# Side-chain preferences of a minibinder against streptococcal SecB

The surface that the binder covered on Streptococcus preprotein translocase subunit SecB had two parts: the exposed edge of a β-strand and, beside it, a largely hydrophobic groove lined by helices, strands and a loop. All structures and changes in binding described here were computed, and none was measured.

Target sequence: MDMNSKIKFQRMEVETTEFYLNKSVEFEKQQKIELSLETKFSKEGEETFSLSLELSIFNKNFKENDNPLYIRLILNTFFEISEENLDEENIIKKYGANMILLSFPYARSYITNLTAMSGISPINIPVISIEDILDS

Starting binder, 89 residues: HDDEEEEALERILELLKELLKEAFQNGDIDLALFLMFAIAVVAFLKAVNDDDDGSGSHRVYKVKVVVSADDDEIDIEVIVVSDDDDDDD

Modelled complex:
Amino acid sequence: MDMNSKIKFQRMEVETTEFYLNKSVEFEKQQKIELSLETKFSKEGEETFSLSLELSIFNKNFKENDNPLYIRLILNTFFEISEENLDEENIIKKYGANMILLSFPYARSYITNLTAMSGISPINIPVISIEDILDS
Amino acid sequence: HDDEEEEALERILELLKELLKEAFQNGDIDLALFLMFAIAVVAFLKAVNDDDDGSGSHRVYKVKVVVSADDDEIDIEVIVVSDDDDDDD
Repeated sequence: MDMNSKIKFQRMEVETTEFYLNKSVEFEKQQKIELSLETKFSKEGEETFSLSLELSIFNKNFKENDNPLYIRLILNTFFEISEENLDEENIIKKYGANMILLSFPYARSYITNLTAMSGISPINIPVISIEDILDS
Repeated sequence: HDDEEEEALERILELLKELLKEAFQNGDIDLALFLMFAIAVVAFLKAVNDDDDGSGSHRVYKVKVVVSADDDEIDIEVIVVSDDDDDDD
């Protein structure tokens, strides 16, 4: 089955953006960086499914932990999945990885823009395709 | 070829960890953050790919990537949380 022909990206929306600096700590001298990524899959309509990506760099206790910043980002991406006679759980099992792959460039671009616009060092990201990571 | 894709994902994950150690050691924080994100995505792909082998269904996945320097060594931890795999909620 050709999964790319049955799943189509519809749109992305940013639900939440939080960015806090801890002025008493220098980011470039960090001994520790923590990134947390949480995904949640949901059915939104007859053929519409969503992936919610919650990205955090450090956490809300960043000042107590002497971390240099806290970023929290919730991105929702929406897909049409044309799959006959599969229930929600089997659609998520079959297409979940592809939903993440299709969402990755948007999340990447958003983080790059957020950091650049927020006055921390711009991210110099080499062009890396997730599809190319599989050694194709 | 699911087993070959799983092995490829594992190799890619280890290569990304090596690149991350270099970026962190060089103080290239922007590249380090990008590599941490790429690692998290590969870890999600591995976890979702394992579920497709009929192991159960997951609607929520959590991945934490931590880079730390300890006594001149750089450690990378990738933690995939499986506590919402039907057992609690």

The binder's first strand paired with the target's edge through backbone hydrogen bonds from Gln31 to Phe41. Its second helix lay in the groove, against target Leu37, Leu55, Phe104 and Arg108. Each candidate was made from, and compared with, the best design so far, called the incumbent. Mutated residues are always the binder's, and their contact partners the target's.

## The groove and the strand edge

With Ala38 to Asp, Val60 to Tyr and Lys62 to Arg in place, predicted binding stayed about level. Asp38 formed a salt bridge with target Arg108. On the strand, Tyr60 hydrogen-bonded to Glu38 but gave up valine's contact with Lys40, and Arg62 only grazed Glu38, where lysine had packed. The binder also shifted, and gains and losses may have cancelled. The starting design remained the incumbent.

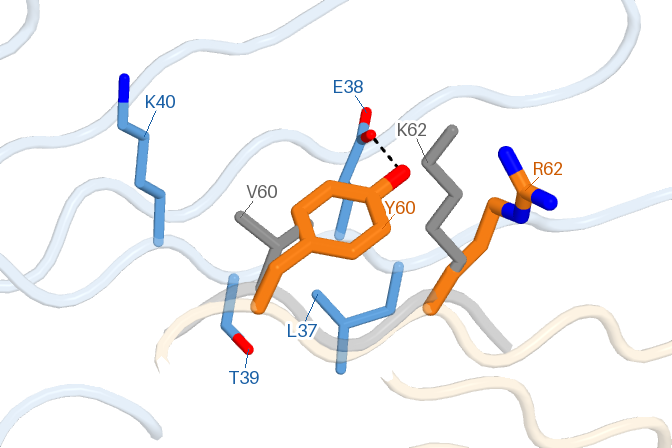
Val60 to Tyr and Lys62 to Arg near target Glu38 and Lys40, with old side chains gray, new ones orange and target residues blue. Here and below, any dashes link polar atoms that lie close in one sampled model; the text goes by what most predictions agree on, which may be fewer bonds.

The affinity of the Val41 to Ile and Arg59 to Tyr candidate was estimated to be lower than the incumbent's. Ile41 met target Ala97, Ile100 and Leu101 instead of Phe104. Tyr59 lay against Glu89 and Ile92 but lacked arginine's salt bridge to Glu88 and backbone bond to Phe41, which may have loosened that end of the pairing.

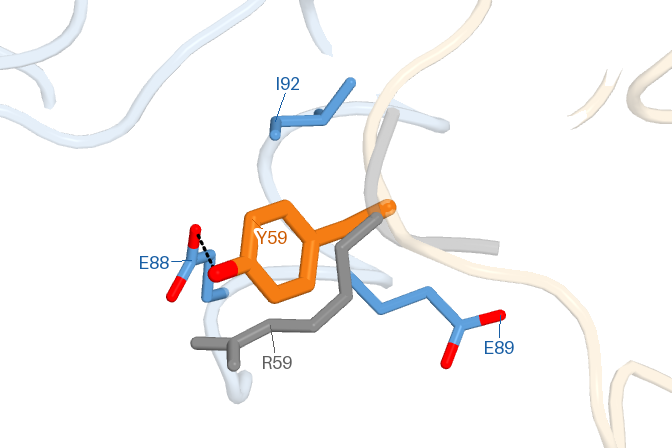
Arg59 to Tyr near target Glu88, Glu89 and Ile92, with the old binder superposed on the new pose.

Due to Leu33 to Val and Val65 to Leu, the modelled interaction was undermined. Leu33 had reached target Ile57, whereas the shorter valine found no lasting partner. Position 65 moved its backbone bond from target Leu35 to Leu37, suggesting disturbed strand pairing. Either change could account for the loss.

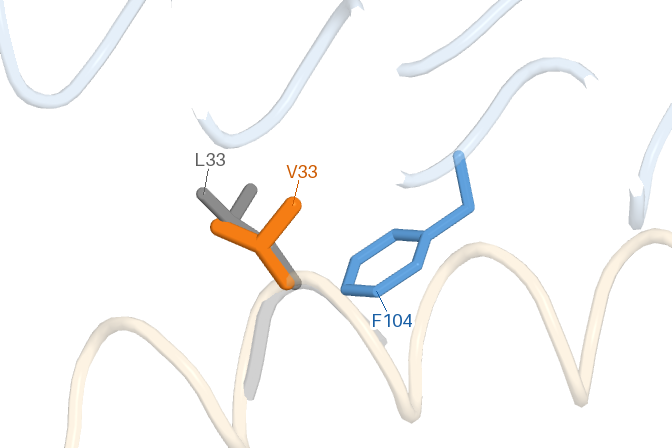
Leu33 to Val and target Phe104, with the old binder superposed on the new pose.

In the candidate carrying Phe37 to Glu, Val41 to Leu and Ser57 to Val, predicted recognition of the target was far poorer. Glu37 formed a salt bridge with Arg108 but lost the ring's contacts with target Leu37, Leu55 and Ile111, and a carboxylate was probably costly in such oily surroundings. Leu41 traded Phe104 for Ala97 and Ile100, while Val57 let go of Glu89 and Lys93.

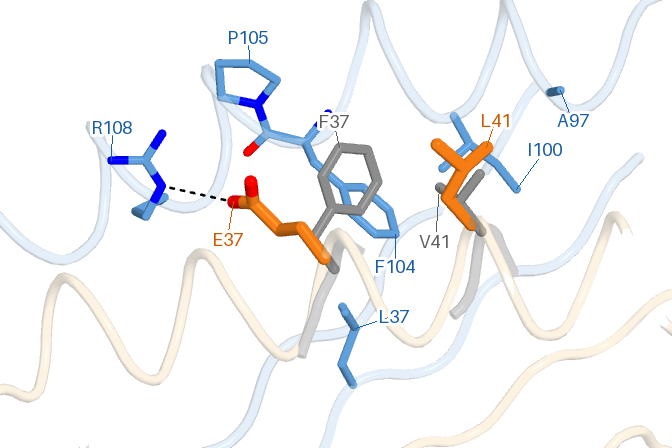
Phe37 to Glu and Val41 to Leu near target Leu37, Ile100, Phe104 and Arg108, with the old binder superposed on the new pose.

With Ala40 to Leu, Phe44 to Tyr and Arg59 to Tyr in place, computed binding fell sharply. Leu40 added a contact with target Leu35, and Tyr44 hydrogen-bonded to Thr39 while exchanging Leu37 for Phe41. Tyr59 kept its backbone bond this time but again lacked the Glu88 salt bridge. The helix gained contacts overall, so the size of the drop was not readily explained.

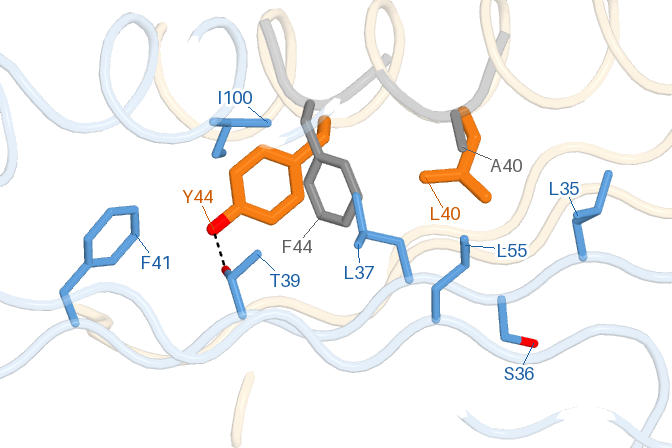
Phe44 to Tyr and Ala40 to Leu near target Leu35, Leu37, Thr39 and Phe41.

For Tyr61 to Met with Val63 to Phe, estimated affinity was below the incumbent's. Both positions kept their backbone pairing. Met61 lost tyrosine's contact with target Phe41, and Phe63 pressed against Leu37. The binder shifted and its Ile29 left target Ile33, perhaps to accommodate the new ring.

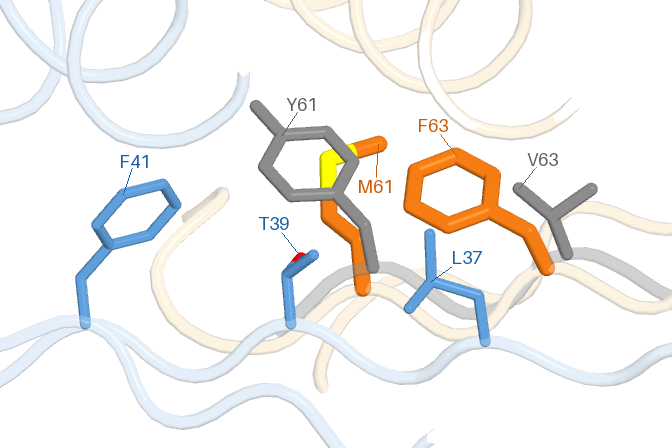
Tyr61 to Met and Val63 to Phe beside target Leu37, Thr39 and Phe41.

## Charged residues and their hydrophobic neighbors

Due to Ala38 to Asp and Ala69 to Lys, the predicted interaction was reinforced. Ala38 had only brushed target Phe104, whereas Asp38 paired its charge with Arg108. Lys69 kept the backbone bond to Gln31. The salt bridge plausibly helped, but it had also appeared in the first candidate without a net gain, so the accompanying mutations seemed to matter. This candidate became the incumbent, and both mutations were carried forward.

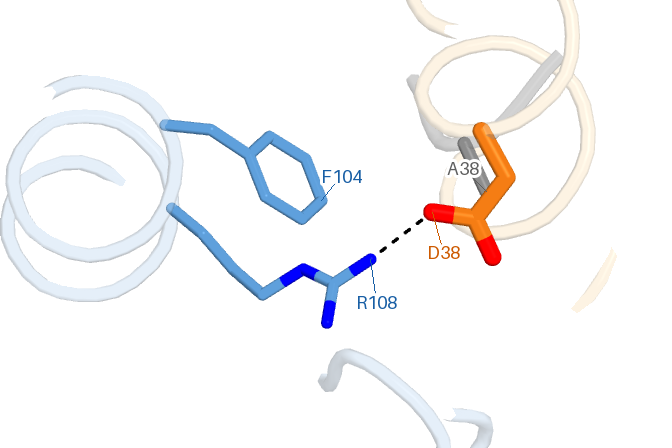
Ala38 to Asp beside target Phe104 and Arg108.

In the Val48 to Tyr, Tyr61 to Phe and Lys64 to Arg candidate, modelled recognition was essentially intact. Tyr48 reached target Phe41, Gly96 and Ala97, while Phe61 lost touch with Phe41. Arg64 preserved the salt bridge to Glu34 but sat near the positive Lys32, possibly offsetting the added packing. The incumbent was retained.

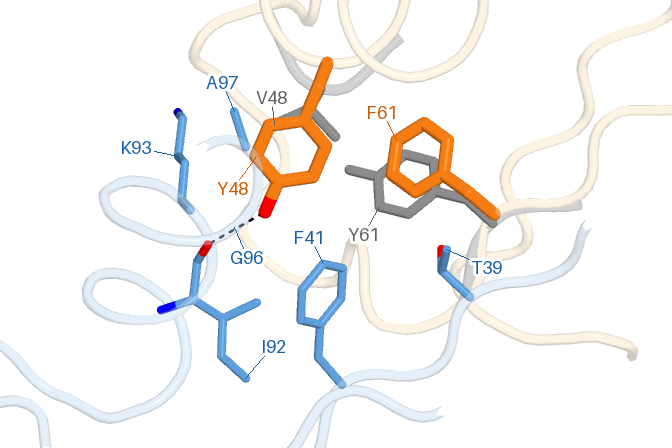
Val48 to Tyr and Tyr61 to Phe near target Thr39, Phe41, Gly96 and Ala97.

With Phe34 to Glu and Val63 to Trp in place, predicted binding fell. Phe34 had covered target Ile125 and Pro126. The glutamate kept Pro126 and bridged to Arg108, which may have been a poor exchange for hydrophobic cover. Trp63 settled against Leu37 and Thr39, while binder Phe44 lost Thr39, hinting at competition for space.

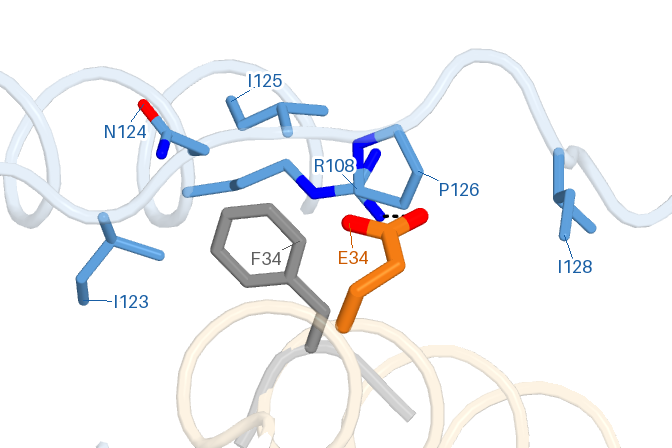
Phe34 to Glu near target Arg108, Ile125 and Pro126.

The affinity of the Lys62 to Arg, Val66 to Thr and Asp86 to Pro candidate was estimated to be close to that of the incumbent, which was kept. Arg62 gained a salt bridge to target Glu38 as Pro86 gave one up at Lys40, possibly an even trade. Thr66, branched like valine, held Lys32 but not Glu34.

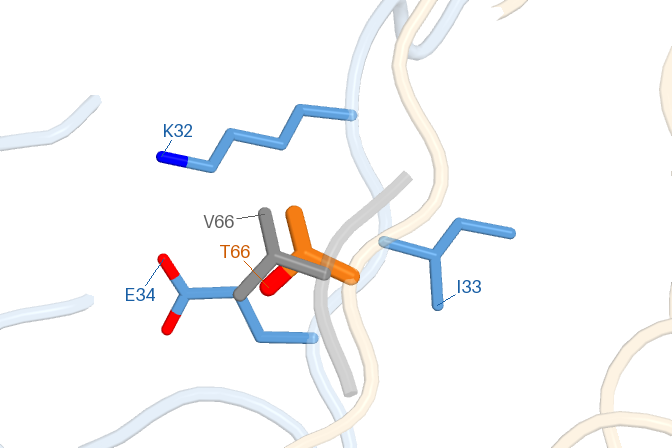
Val66 to Thr beside target Lys32, Ile33 and Glu34.

## The groove and its bordering loop

Due to Phe34 to His, Met36 to Tyr and Gly56 to Tyr, the computed interaction was severely undermined. The smaller, more polar His34 retained target Pro126 but not Ile125. Tyr36 hydrogen-bonded to the backbone of target Ile33 but lost Glu34, and Tyr56 hardly met the target. Binder Leu33, Ala40 and Ser57 also lost contacts, suggesting a less snug fit.

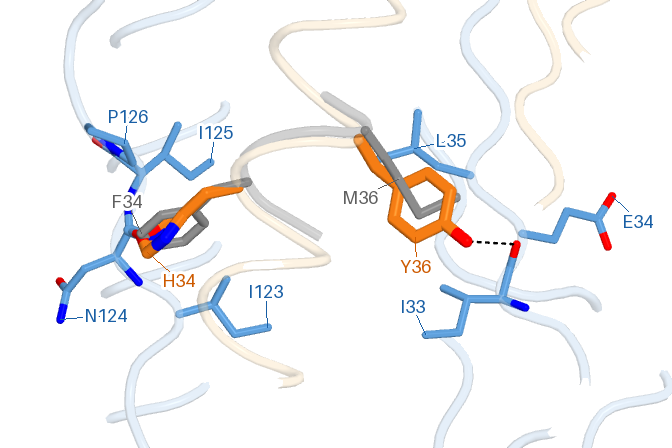
Phe34 to His and Met36 to Tyr near target Ile33, Leu35, Ile125 and Pro126.

In the candidate with Ile12 to Met, Asp30 to Ser and Val67 to Gln, predicted recognition was much poorer. Met12 added a contact with target Ile128, and Ser30 hydrogen-bonded to the backbone of Ser121. Gln67 kept its backbone bond to target Ile33 but lost valine's packing there. Replacing a nonpolar, strand-favoring residue may have hurt, although the contacts did not explain so large a loss.

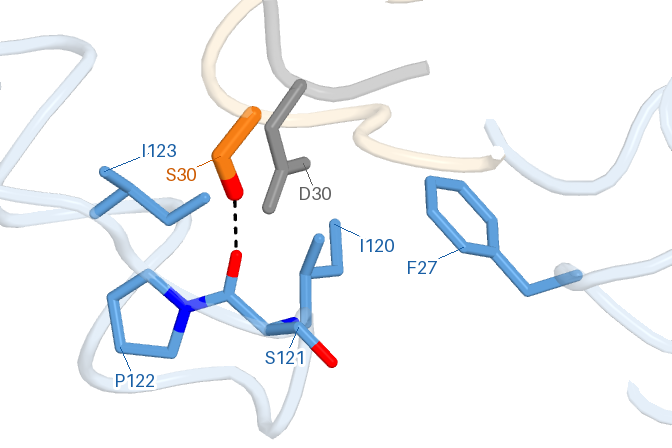
Asp30 to Ser near target Phe27, Ser121 and Ile123.

With Ala8 to Lys, Leu33 to Ile and Phe37 to Met in place, predicted binding rose. Met37 kept the ring's contacts with target Leu55, Phe104 and Arg108 and added Leu35 and Ile111, as though a flexible nonpolar chain fitted the pocket more closely. Binder Ile33 held Ile57 but lost target Ile33 and Ile123, and Lys8 merely skimmed Leu134 and Asp135. No mutation was tested alone, and all three passed into the new incumbent.

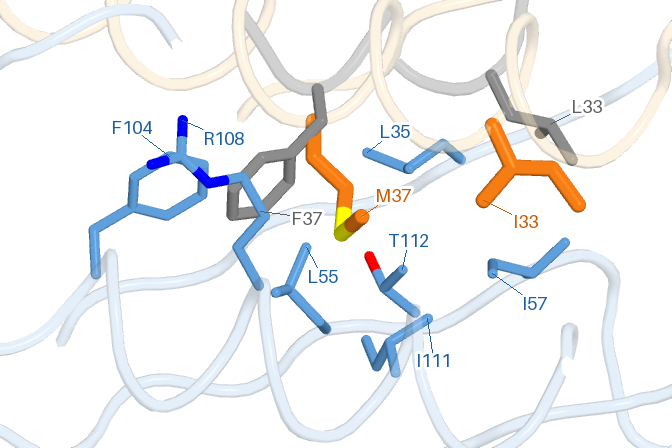
Phe37 to Met and Leu33 to Ile among target Leu35, Leu55, Ile57, Phe104 and Ile111.

## Along the paired strands

For Ile29 to Trp, Tyr61 to Thr and Val65 to Lys, estimated affinity was far below the incumbent's. No reliable bound arrangement emerged, so the new contacts were unknown. Ile29 had nestled against target Phe27 and Ile33, while Tyr61 and Val65 had paired with Thr39 and Leu35. A bulky indole or a charge in the pairing strand could have been disruptive.

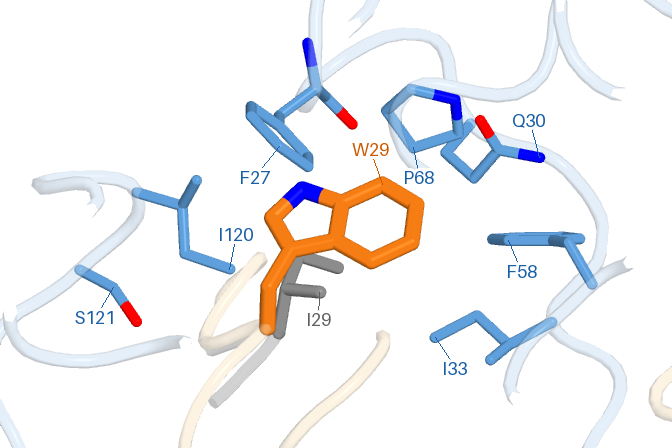
Ile29 to Trp near target Phe27 and Ile33, with the candidate superposed on the earlier design's pose.

After Glu5 to Ala, Tyr61 to Leu and Asp86 to Gln, the modelled interaction was largely undisturbed, and the incumbent stood. Positions 5 and 86 had little or no contact to lose. Leu61 kept the backbone pairing with target Thr39 without touching Phe41, suggesting that the aromatic contact was dispensable.

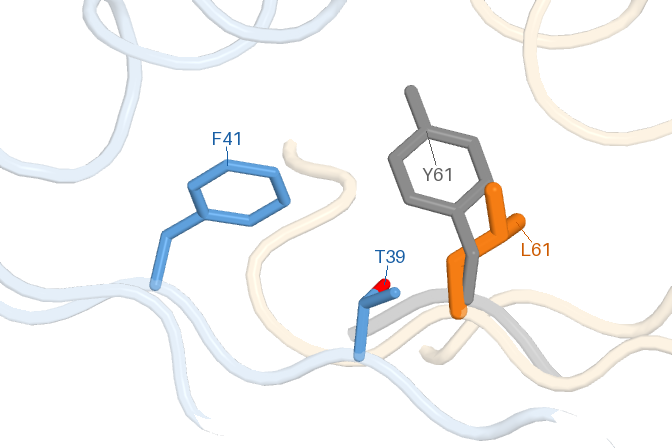
Tyr61 to Leu beside target Thr39 and Phe41.

In the Val63 to Ala, Val67 to Leu and Lys69 to Ala candidate, computed recognition was poorer. The backbone bonds to target Leu37, Ile33 and Gln31 survived, but the side chain at 67 no longer rested on Ile33. That loss, the removal of strand-favoring valines or the missing lysine could each have contributed.

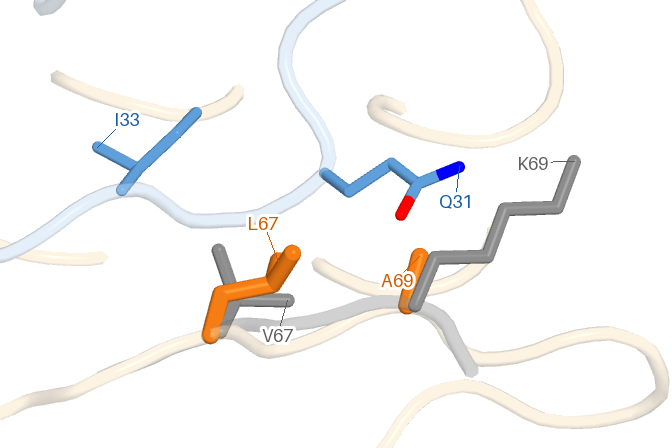
Val67 to Leu and Lys69 to Ala beside target Gln31 and Ile33.

## The whole interface

The design with the best predicted binding combined Ala8 to Lys, Leu33 to Ile, Phe37 to Met, Ala38 to Asp and Ala69 to Lys, and its interface was modelled with confidence.

Its sequence: HDDEEEEKLERILELLKELLKEAFQNGDIDLAIFLMMDIAVVAFLKAVNDDDDGSGSHRVYKVKVVVSKDDDEIDIEVIVVSDDDDDDD

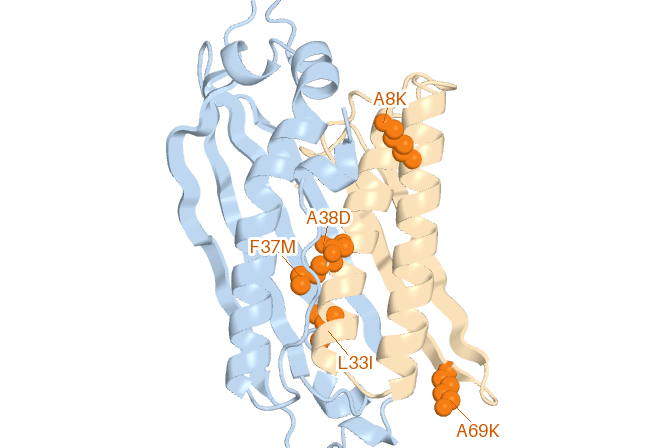
The final complex, with the target pale blue, the binder pale orange and side chains that differ from the start as orange spheres.

The predictions favored a hydrophobic helix face in the groove: binder Met37 in the pocket by target Leu55 and Phe104, isoleucine or leucine at 33 reaching Ile57, and Phe34 over Ile125 and Pro126, supported by binder Met36, Ala40, Val41 and Phe44. An acid facing target Arg108 was accommodated at 38, whereas candidates that placed it at 34 or 37 fared worse.

Along the edge, they favored continuous backbone pairing from binder position 59 to 69, with Arg59 facing target Glu88, a basic residue at 64 facing Glu34, and valines at 63, 65 and 67. Positions 60, 61, 62 and 66 tolerated some variation. Because mutations always came in groups, these preferences remain inferences, but the predictions argued against replacing those valines or trading hydrophobic packing in the groove for a new hydrogen bond or salt bridge.